Mutations in an antibody Fv designed against a HicA family toxin

The target was a type II toxin-antitoxin system HicA family toxin from Bacillota, with the sequence: MSKIEKLIAKIENYKSGNKIEFSDLEKYLKYSGFKKKKQNGTSHVIFTHDLLDRPFPIPKHGNSVKEVYVKKAVELVEEINYRKEER

The starting Fv, numbered sequentially along each chain, was: VH: QVQLQESGPGLVKPSQTLSLTCSFSGFSLSEEFEVVGWIRQPSGKGLEWLAHIKWNDKKHYNPSLKSRLTISKDTSKNQVSLKITSVTAADTAVYFCAREGFEEEAPDSWGQGTLVTVSS VL: DIQMTQSTSSLSASVGDRVTITCRASQSVGLDLNWYQQKPGKAVKLLIYWAVLLYSGVPSRFSGSGSGTDYTLTISSLQQEDFATYFCQQYRRSPWTFGQGTKLEIK

All structures and outcomes were computed rather than measured, so every effect on binding should be read as a prediction.

Candidate 1, heavy E32A + light W50L + light L53G, was likely a major setback. In the starting design, heavy E32 formed a salt bridge with target K37, light W50 lay against target F56, Y69 and K72, and light L53 touched target V68. The mutant could not be placed reliably on the target. Removing a charge pair while shrinking two hydrophobic side chains plausibly cost too much, although the effects were not separable. The starting design remained the current lead.

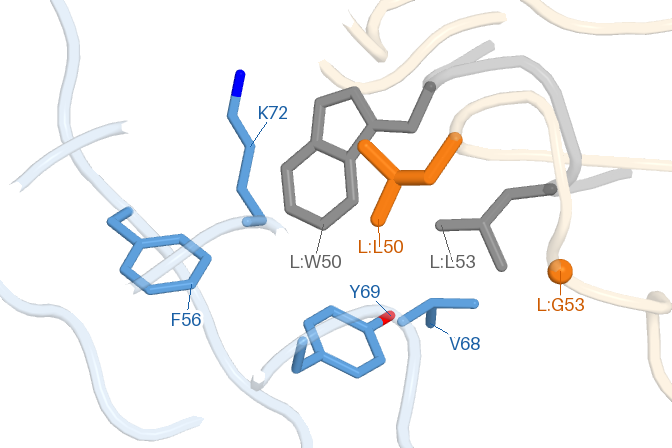
Light W50L + light L53G are shown with target F56, V68, Y69 and K72, with old side chains in gray, new ones in orange and target residues in blue. Here and below, any dashes link polar atoms that lie close in one sampled model; the discussion ignores those that don't recur across predictions.

According to the prediction, candidate 2, light L31T + light L53N, was worse at holding the target. Light L31 had rested on target V68, K71, K72 and E75, whereas threonine reached only E75, adding a hydrogen bond there. Light N53 merely grazed target V68 and Y69, and heavy E105 lost its salt bridge to target K72. The leucines appeared to cover this helix better than small polar residues did.

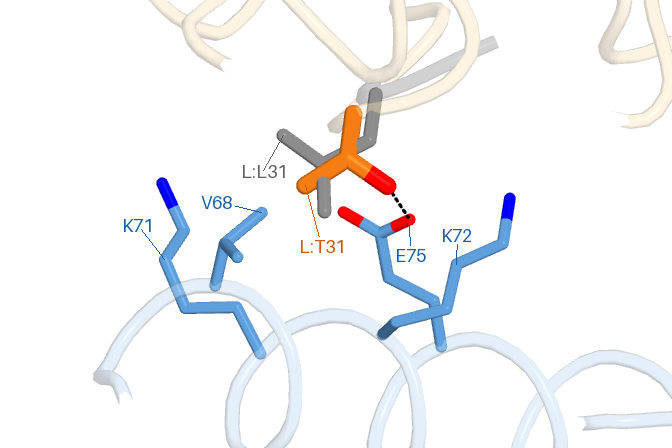
Light L31T is shown with target V68, K71, K72 and E75.

Put simply, light R92E, in candidate 3, was predicted to make the binder stick far less tightly. The arginine had paired with target E75, and no dependable complex emerged for the mutant. The charge reversal would put a carboxylate near target E75 and E79, probably turning attraction into repulsion.

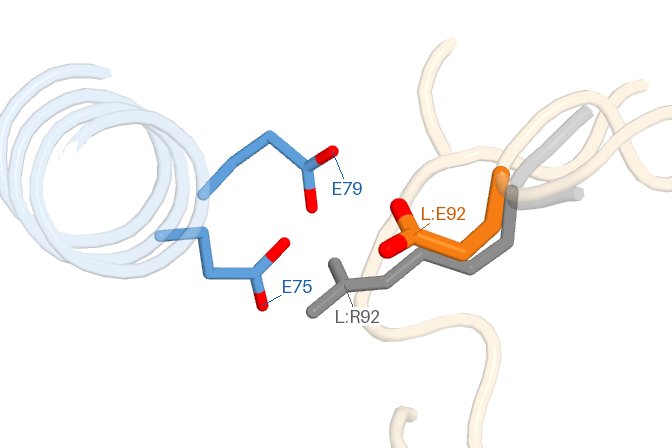
Light R92E is shown superimposed on the earlier design's pose, with target E75 and E79.

For candidate 4, heavy K54P + heavy F102Y + light G30K, the computed binding call was greatly weakened relative to the current lead. Heavy K54 had formed a salt bridge with target D53, heavy F102 had contacted target I46, P55 and P57, and light G30 had skimmed target E75. The new contacts were uncertain. Proline removed a charge and may have distorted heavy CDR2, but no single mutation could be blamed.

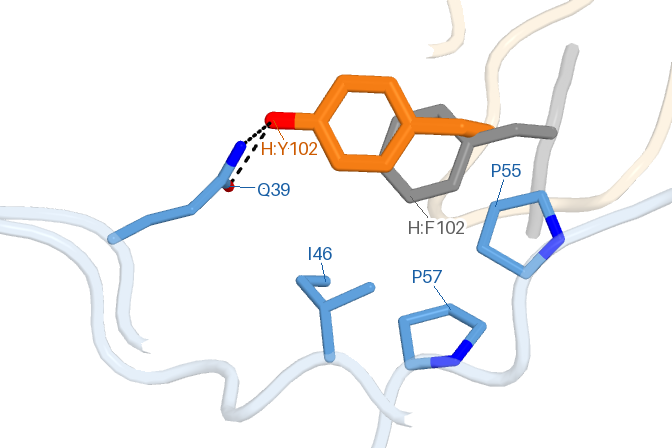
Heavy F102Y is shown with target Q39, I46, P55 and P57.

When heavy H60R + light Y91D was tried as candidate 5, modelled binding held about steady. Heavy R60 made a salt bridge to target D53, which the histidine had scarcely reached. Light D91 replaced the tyrosine's hydrogen bond and packing against target R54 with another salt bridge. Heavy E105, however, lost its bridge to target K72. Gains and losses may have cancelled, and neither mutation was carried forward.

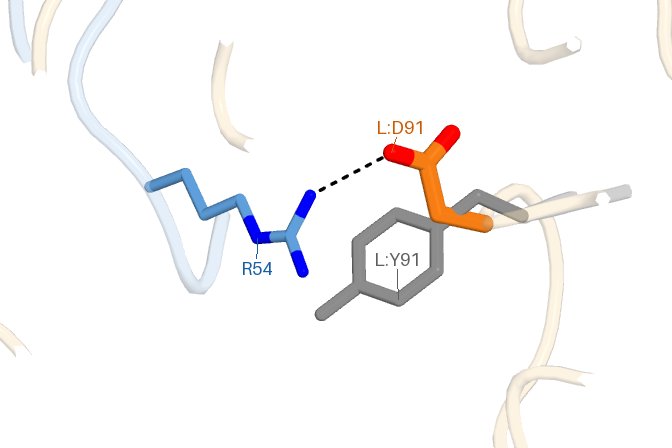
Light Y91D is shown with target R54.

Candidate 6, light G30A + light L31F + light Y91P, was likely a severe setback. The mutations altered the leucine lying along target V68, K71, K72 and E75, the glycine beside it, and the tyrosine contacting target R54. No reliable binding mode was found. Crowding at the helix or a proline-induced change in light CDR3 could each have contributed.

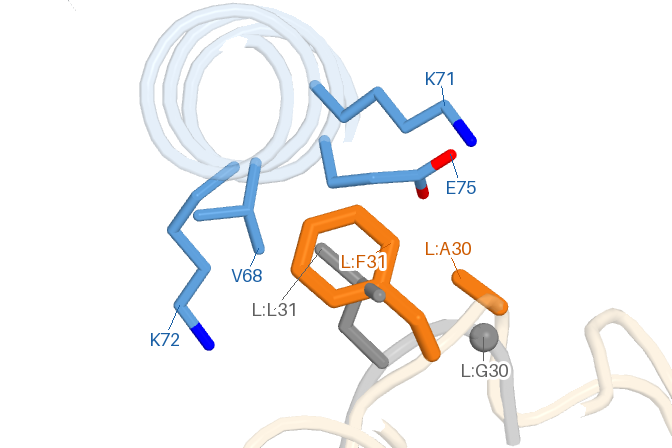
Light L31F + light G30A are shown with target V68, K71, K72 and E75.

The prediction for candidate 7, heavy F102S + light G30Y + light V52L, was that it held the target far less well. Serine removed the ring that had covered target I46, P55 and P57, while the light mutations added bulk at marginal contacts with target E75 and V68. Without a trustworthy complex, lost packing could not be distinguished from crowding.

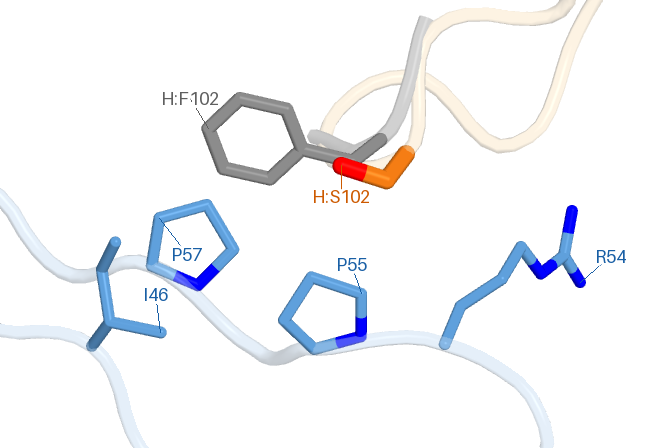
Heavy F102S is shown superimposed on the earlier design's pose, with target I46, R54, P55 and P57.

In plain terms, candidate 8, light G30F, was expected to stick much less tightly. The glycine had only brushed target E75, and the mutant had no well-defined placement, so contacts did not explain the loss. Because this mutation stood alone, it suggested that a large ring either did not fit here or disturbed the loop presenting light L31.

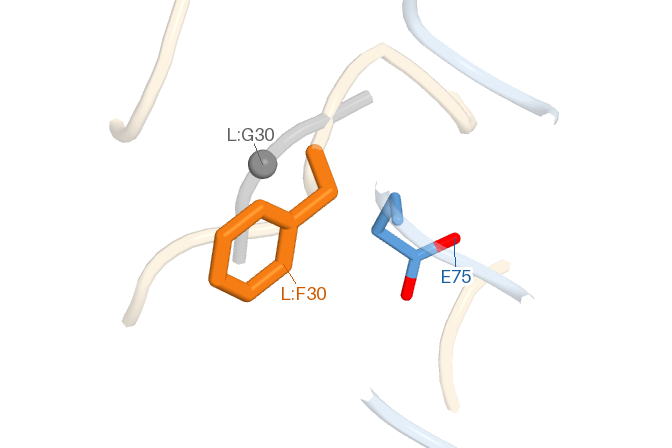
Light G30F is shown with target E75.

For candidate 9, heavy E105L, the computed call was improved binding. The glutamate had formed salt bridges with target R54 and K72. Leucine gave these up but still packed against R54, hydrogen bonded to it through the backbone, and reached target P55. Heavy F33 gained contact with target I46, while heavy F102 and E103 drew away from target P55 and P57, respectively. Nonpolar packing apparently suited this site better, perhaps because a carboxylate is costly to remove from water. This candidate became the current lead.

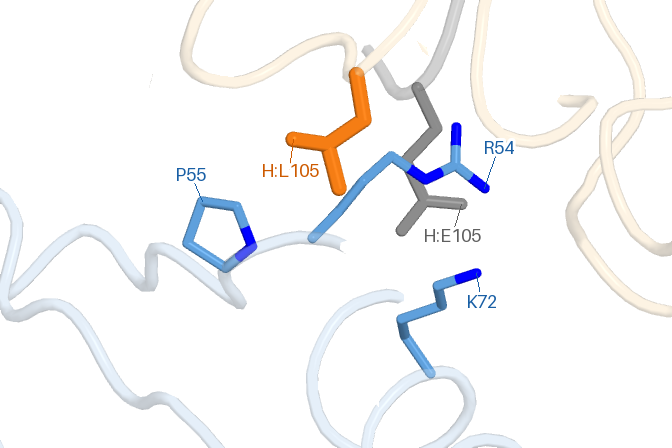
Heavy E105L is shown with target R54, P55 and K72.

With heavy F102Y + light L31E + light Y91K, in candidate 10, modelled binding dropped sharply. No credible complex was obtained, leaving the cause open. Light L31E put a charge where leucine had packed along the target helix, and light Y91K put a positive charge where tyrosine had met target R54. Heavy F102Y, near target I46, again could not be judged separately.

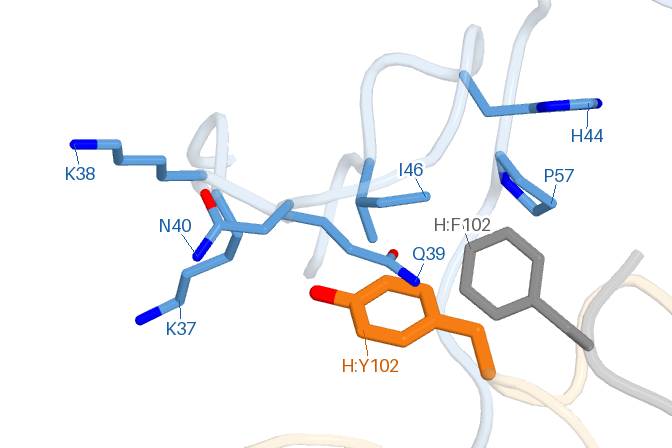
Heavy F102Y is shown with target K37, K38, Q39, N40, H44, I46 and P57.

Candidate 11, heavy L105I + heavy P107F + light S94Y, was likely an improvement. Light Y94 packed against and hydrogen bonded to target D53, where serine had made no stable contact. Heavy I105 lacked the backbone hydrogen bond but spanned target R54, P55 and P57; heavy position 107 had no lasting target contact before or after. Heavy K54 and K58 regained salt bridges to target D53, although heavy F102 left target P57 and heavy E103 lost its hydrogen bond to target Y69. Fuller engagement of D53 was a plausible explanation, though no mutation was isolated. All three passed into the current lead.

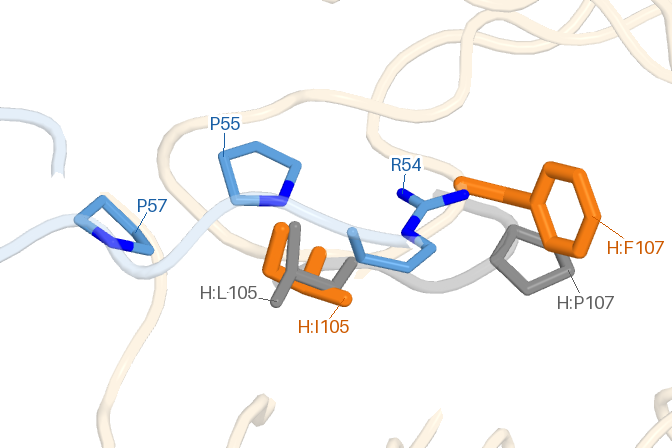
Heavy L105I + heavy P107F are shown with target R54, P55 and P57.

According to the prediction, heavy K54W + heavy E103N + light G30K made candidate 12 much worse at holding the target. Heavy W54 lay against target D53 and R54 but lacked the lysine's salt bridge and hydrogen bond to D53. Heavy N103 kept contact with target H44 but lost the hydrogen bond to target T42. Light K30 leaned on target E75, while heavy F33 lost target I46 and heavy I105 lost target P55 and P57. The added contacts seemingly could not compensate for the missing polar bonds and central packing.

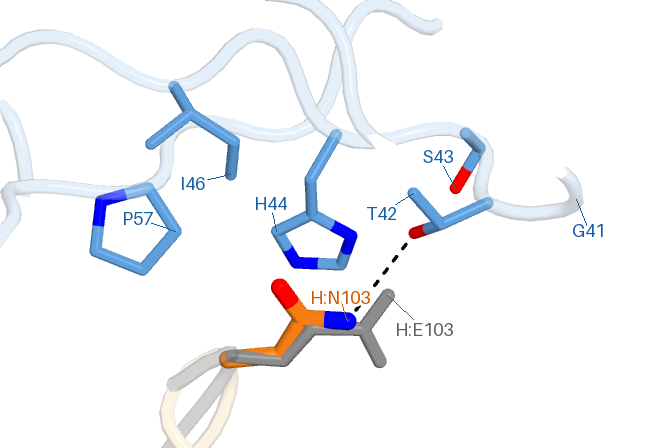
Heavy E103N is shown with target G41, T42, S43, H44, I46 and P57.

Simply stated, candidate 13, heavy F33V, was predicted to stick far less tightly. The phenylalanine had spanned target K37, Q39, I46, T48 and P55, of which valine reached only P55. Heavy CDR3 contacts also shifted: F102 and E103 took over target P55 and P57 from I105, and E103 lost its hydrogen bond to target T42. Hydrophobicity alone appeared insufficient, and this broad patch probably needed the reach of the ring.

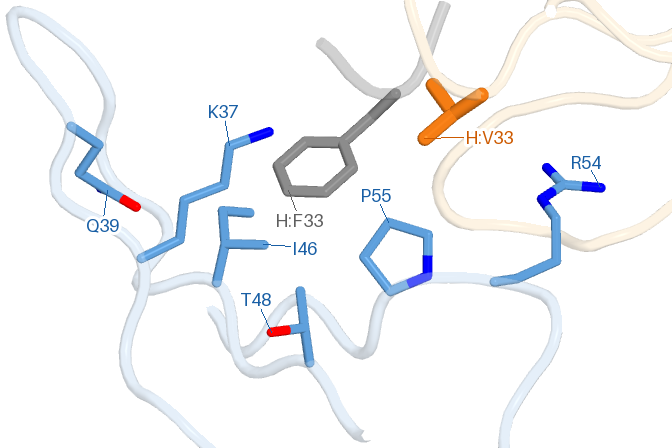
Heavy F33V is shown with target K37, Q39, I46, T48, R54 and P55.

For candidate 14, heavy E100D + heavy I105Y + light D32E, computed binding was greatly weakened relative to the current lead. Heavy E100 and light D32 had formed salt bridges with target R54 and K72, respectively, and heavy I105 had covered target R54, P55 and P57. The mutant's position on the target was unresolved. Changing the acids' lengths may have misaligned their bridges, or tyrosine may have been too large for its site.

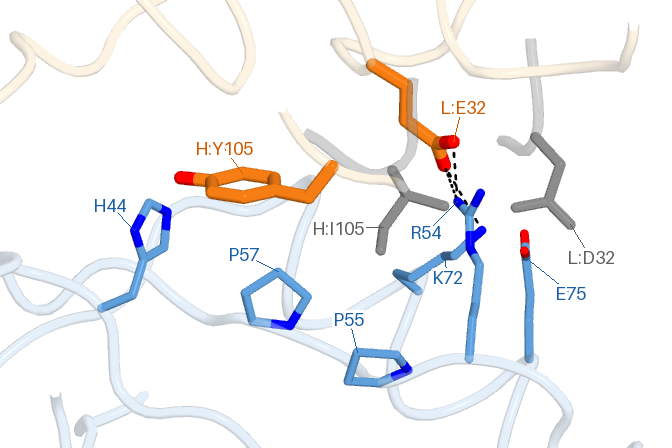
Heavy I105Y + light D32E are shown with target H44, R54, P55, P57, K72 and E75.

Candidate 15 carried heavy E32Y + light D32N + light Y49S, and modelled binding stayed roughly level. Heavy Y32 traded the salt bridge with target K37 for packing against it and a backbone hydrogen bond to target Q39. Light N32 hydrogen bonded to target K72 and E75, replacing both an attractive and a repulsive charge pairing. Light S49 lost only a glancing contact with target Y69. Light L31 no longer packed against target E75, and light R92 lost its bridge to that residue. These exchanges seemed to balance, and the current lead was kept.

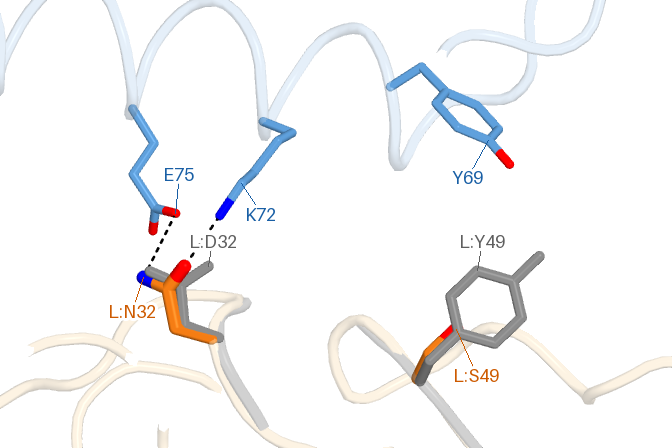
Light D32N + light Y49S are shown with target Y69, K72 and E75.

Candidate 16, heavy I105L + light Y91D, was likely an improvement. Heavy L105 restored the backbone hydrogen bond to target R54 while still covering R54, P55 and P57. Light Y91 had no stable target contact in the current lead, whereas aspartate met R54 with a salt bridge, a backbone hydrogen bond and packing. Unlike in candidate 5, the aspartate displaced no existing tyrosine contact, which may explain the different outcome, although the accompanying mutations also differed. Both mutations were carried forward.

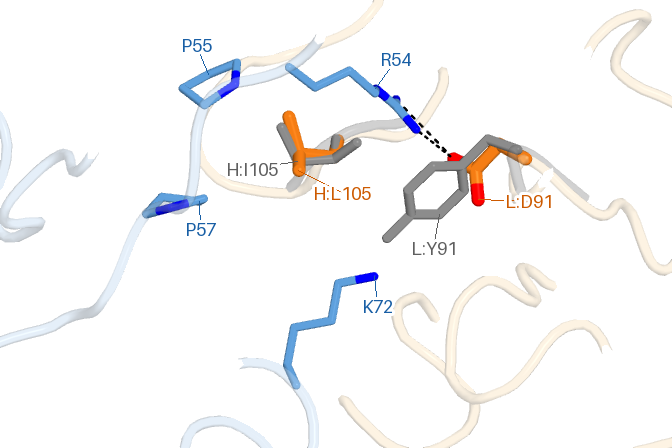
Heavy I105L + light Y91D are shown with target R54, P55, P57 and K72.

By the prediction, candidate 17, light L31H, was essentially no better or worse at holding the target. Histidine kept the leucine's packing against target V68, K71 and E75 and hydrogen bonded to E75, but lost target K72. It apparently covered enough of the helix to substitute for leucine. The current lead was unchanged.

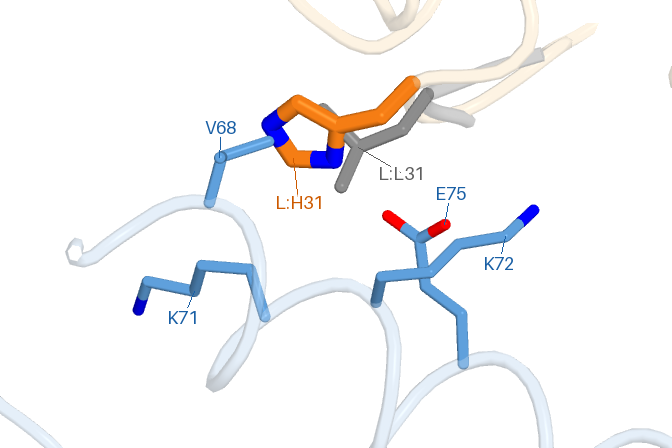
Light L31H is shown with target V68, K71, K72 and E75.

Put simply, candidate 18, heavy F102Y + light G30N, was expected to stick about as tightly as before. Heavy Y102 kept contact with target I46 and added target Q39 and T42. Light N30 only grazed target K72 and E75, while light L31 lost its packing against target V68 and K72 and its backbone hydrogen bond to E75. A gain in one loop may have offset a loss in the other, and neither mutation was retained.

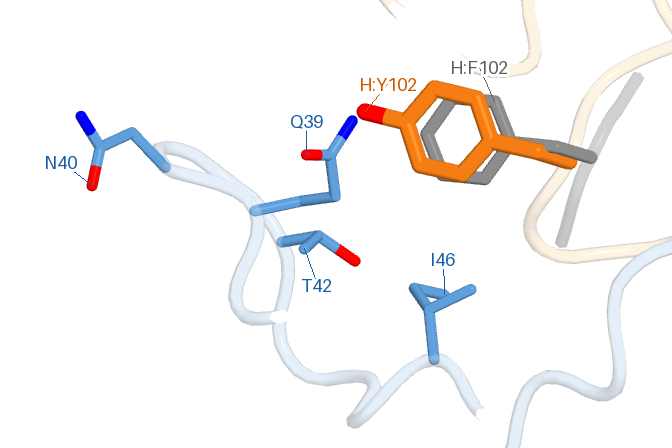
Heavy F102Y is shown with target Q39, N40, T42 and I46.

The best design overall was candidate 16, which was predicted to bind far better than the starting Fv, with a confidently modelled interface. It differed from the start by heavy E105L + heavy P107F + light Y91D + light S94Y, giving the sequence: VH: QVQLQESGPGLVKPSQTLSLTCSFSGFSLSEEFEVVGWIRQPSGKGLEWLAHIKWNDKKHYNPSLKSRLTISKDTSKNQVSLKITSVTAADTAVYFCAREGFEELAFDSWGQGTLVTVSS VL: DIQMTQSTSSLSASVGDRVTITCRASQSVGLDLNWYQQKPGKAVKLLIYWAVLLYSGVPSRFSGSGSGTDYTLTISSLQQEDFATYFCQQDRRYPWTFGQGTKLEIK

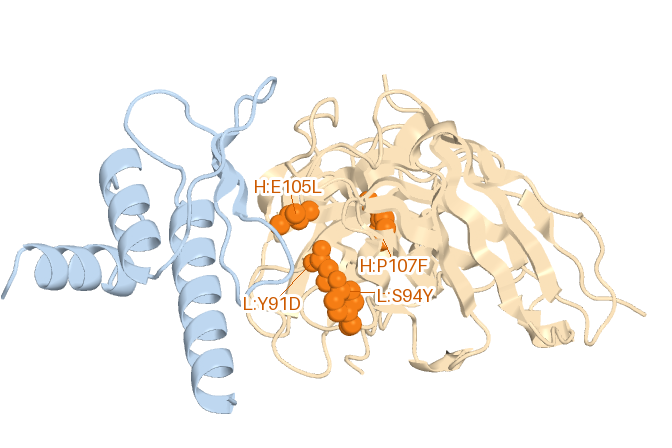
The whole final complex is shown with the target in pale blue, the binder in pale orange and the side chains that differ from the start as orange spheres.

Taken together, the predictions favored a binder that surrounded target D53 and R54 with complementary groups and covered the neighboring nonpolar surface. Heavy K54, heavy K58 and light Y94 offered positive charges and hydrogen bonds to target D53, while heavy E100 and light D91 offered acids to target R54. Heavy position 105 did best with an aliphatic side chain over target R54, P55 and P57. Heavy position 33 favored a broad aromatic ring, and heavy position 102 accepted phenylalanine or tyrosine against target I46.

Along the target helix, the predictions favored substantial packing side chains: leucine or histidine at light position 31, with light W50 and L53, although the latter two were changed only alongside other mutations. The clearest things to avoid were a small residue in place of heavy F33, a bulky ring at light position 30, and an acid at light position 92 facing target E75 and E79. Prolines at heavy position 54 or light position 91 and tyrosine at heavy position 105 also accompanied large predicted losses, but only in combinations that left their own roles uncertain.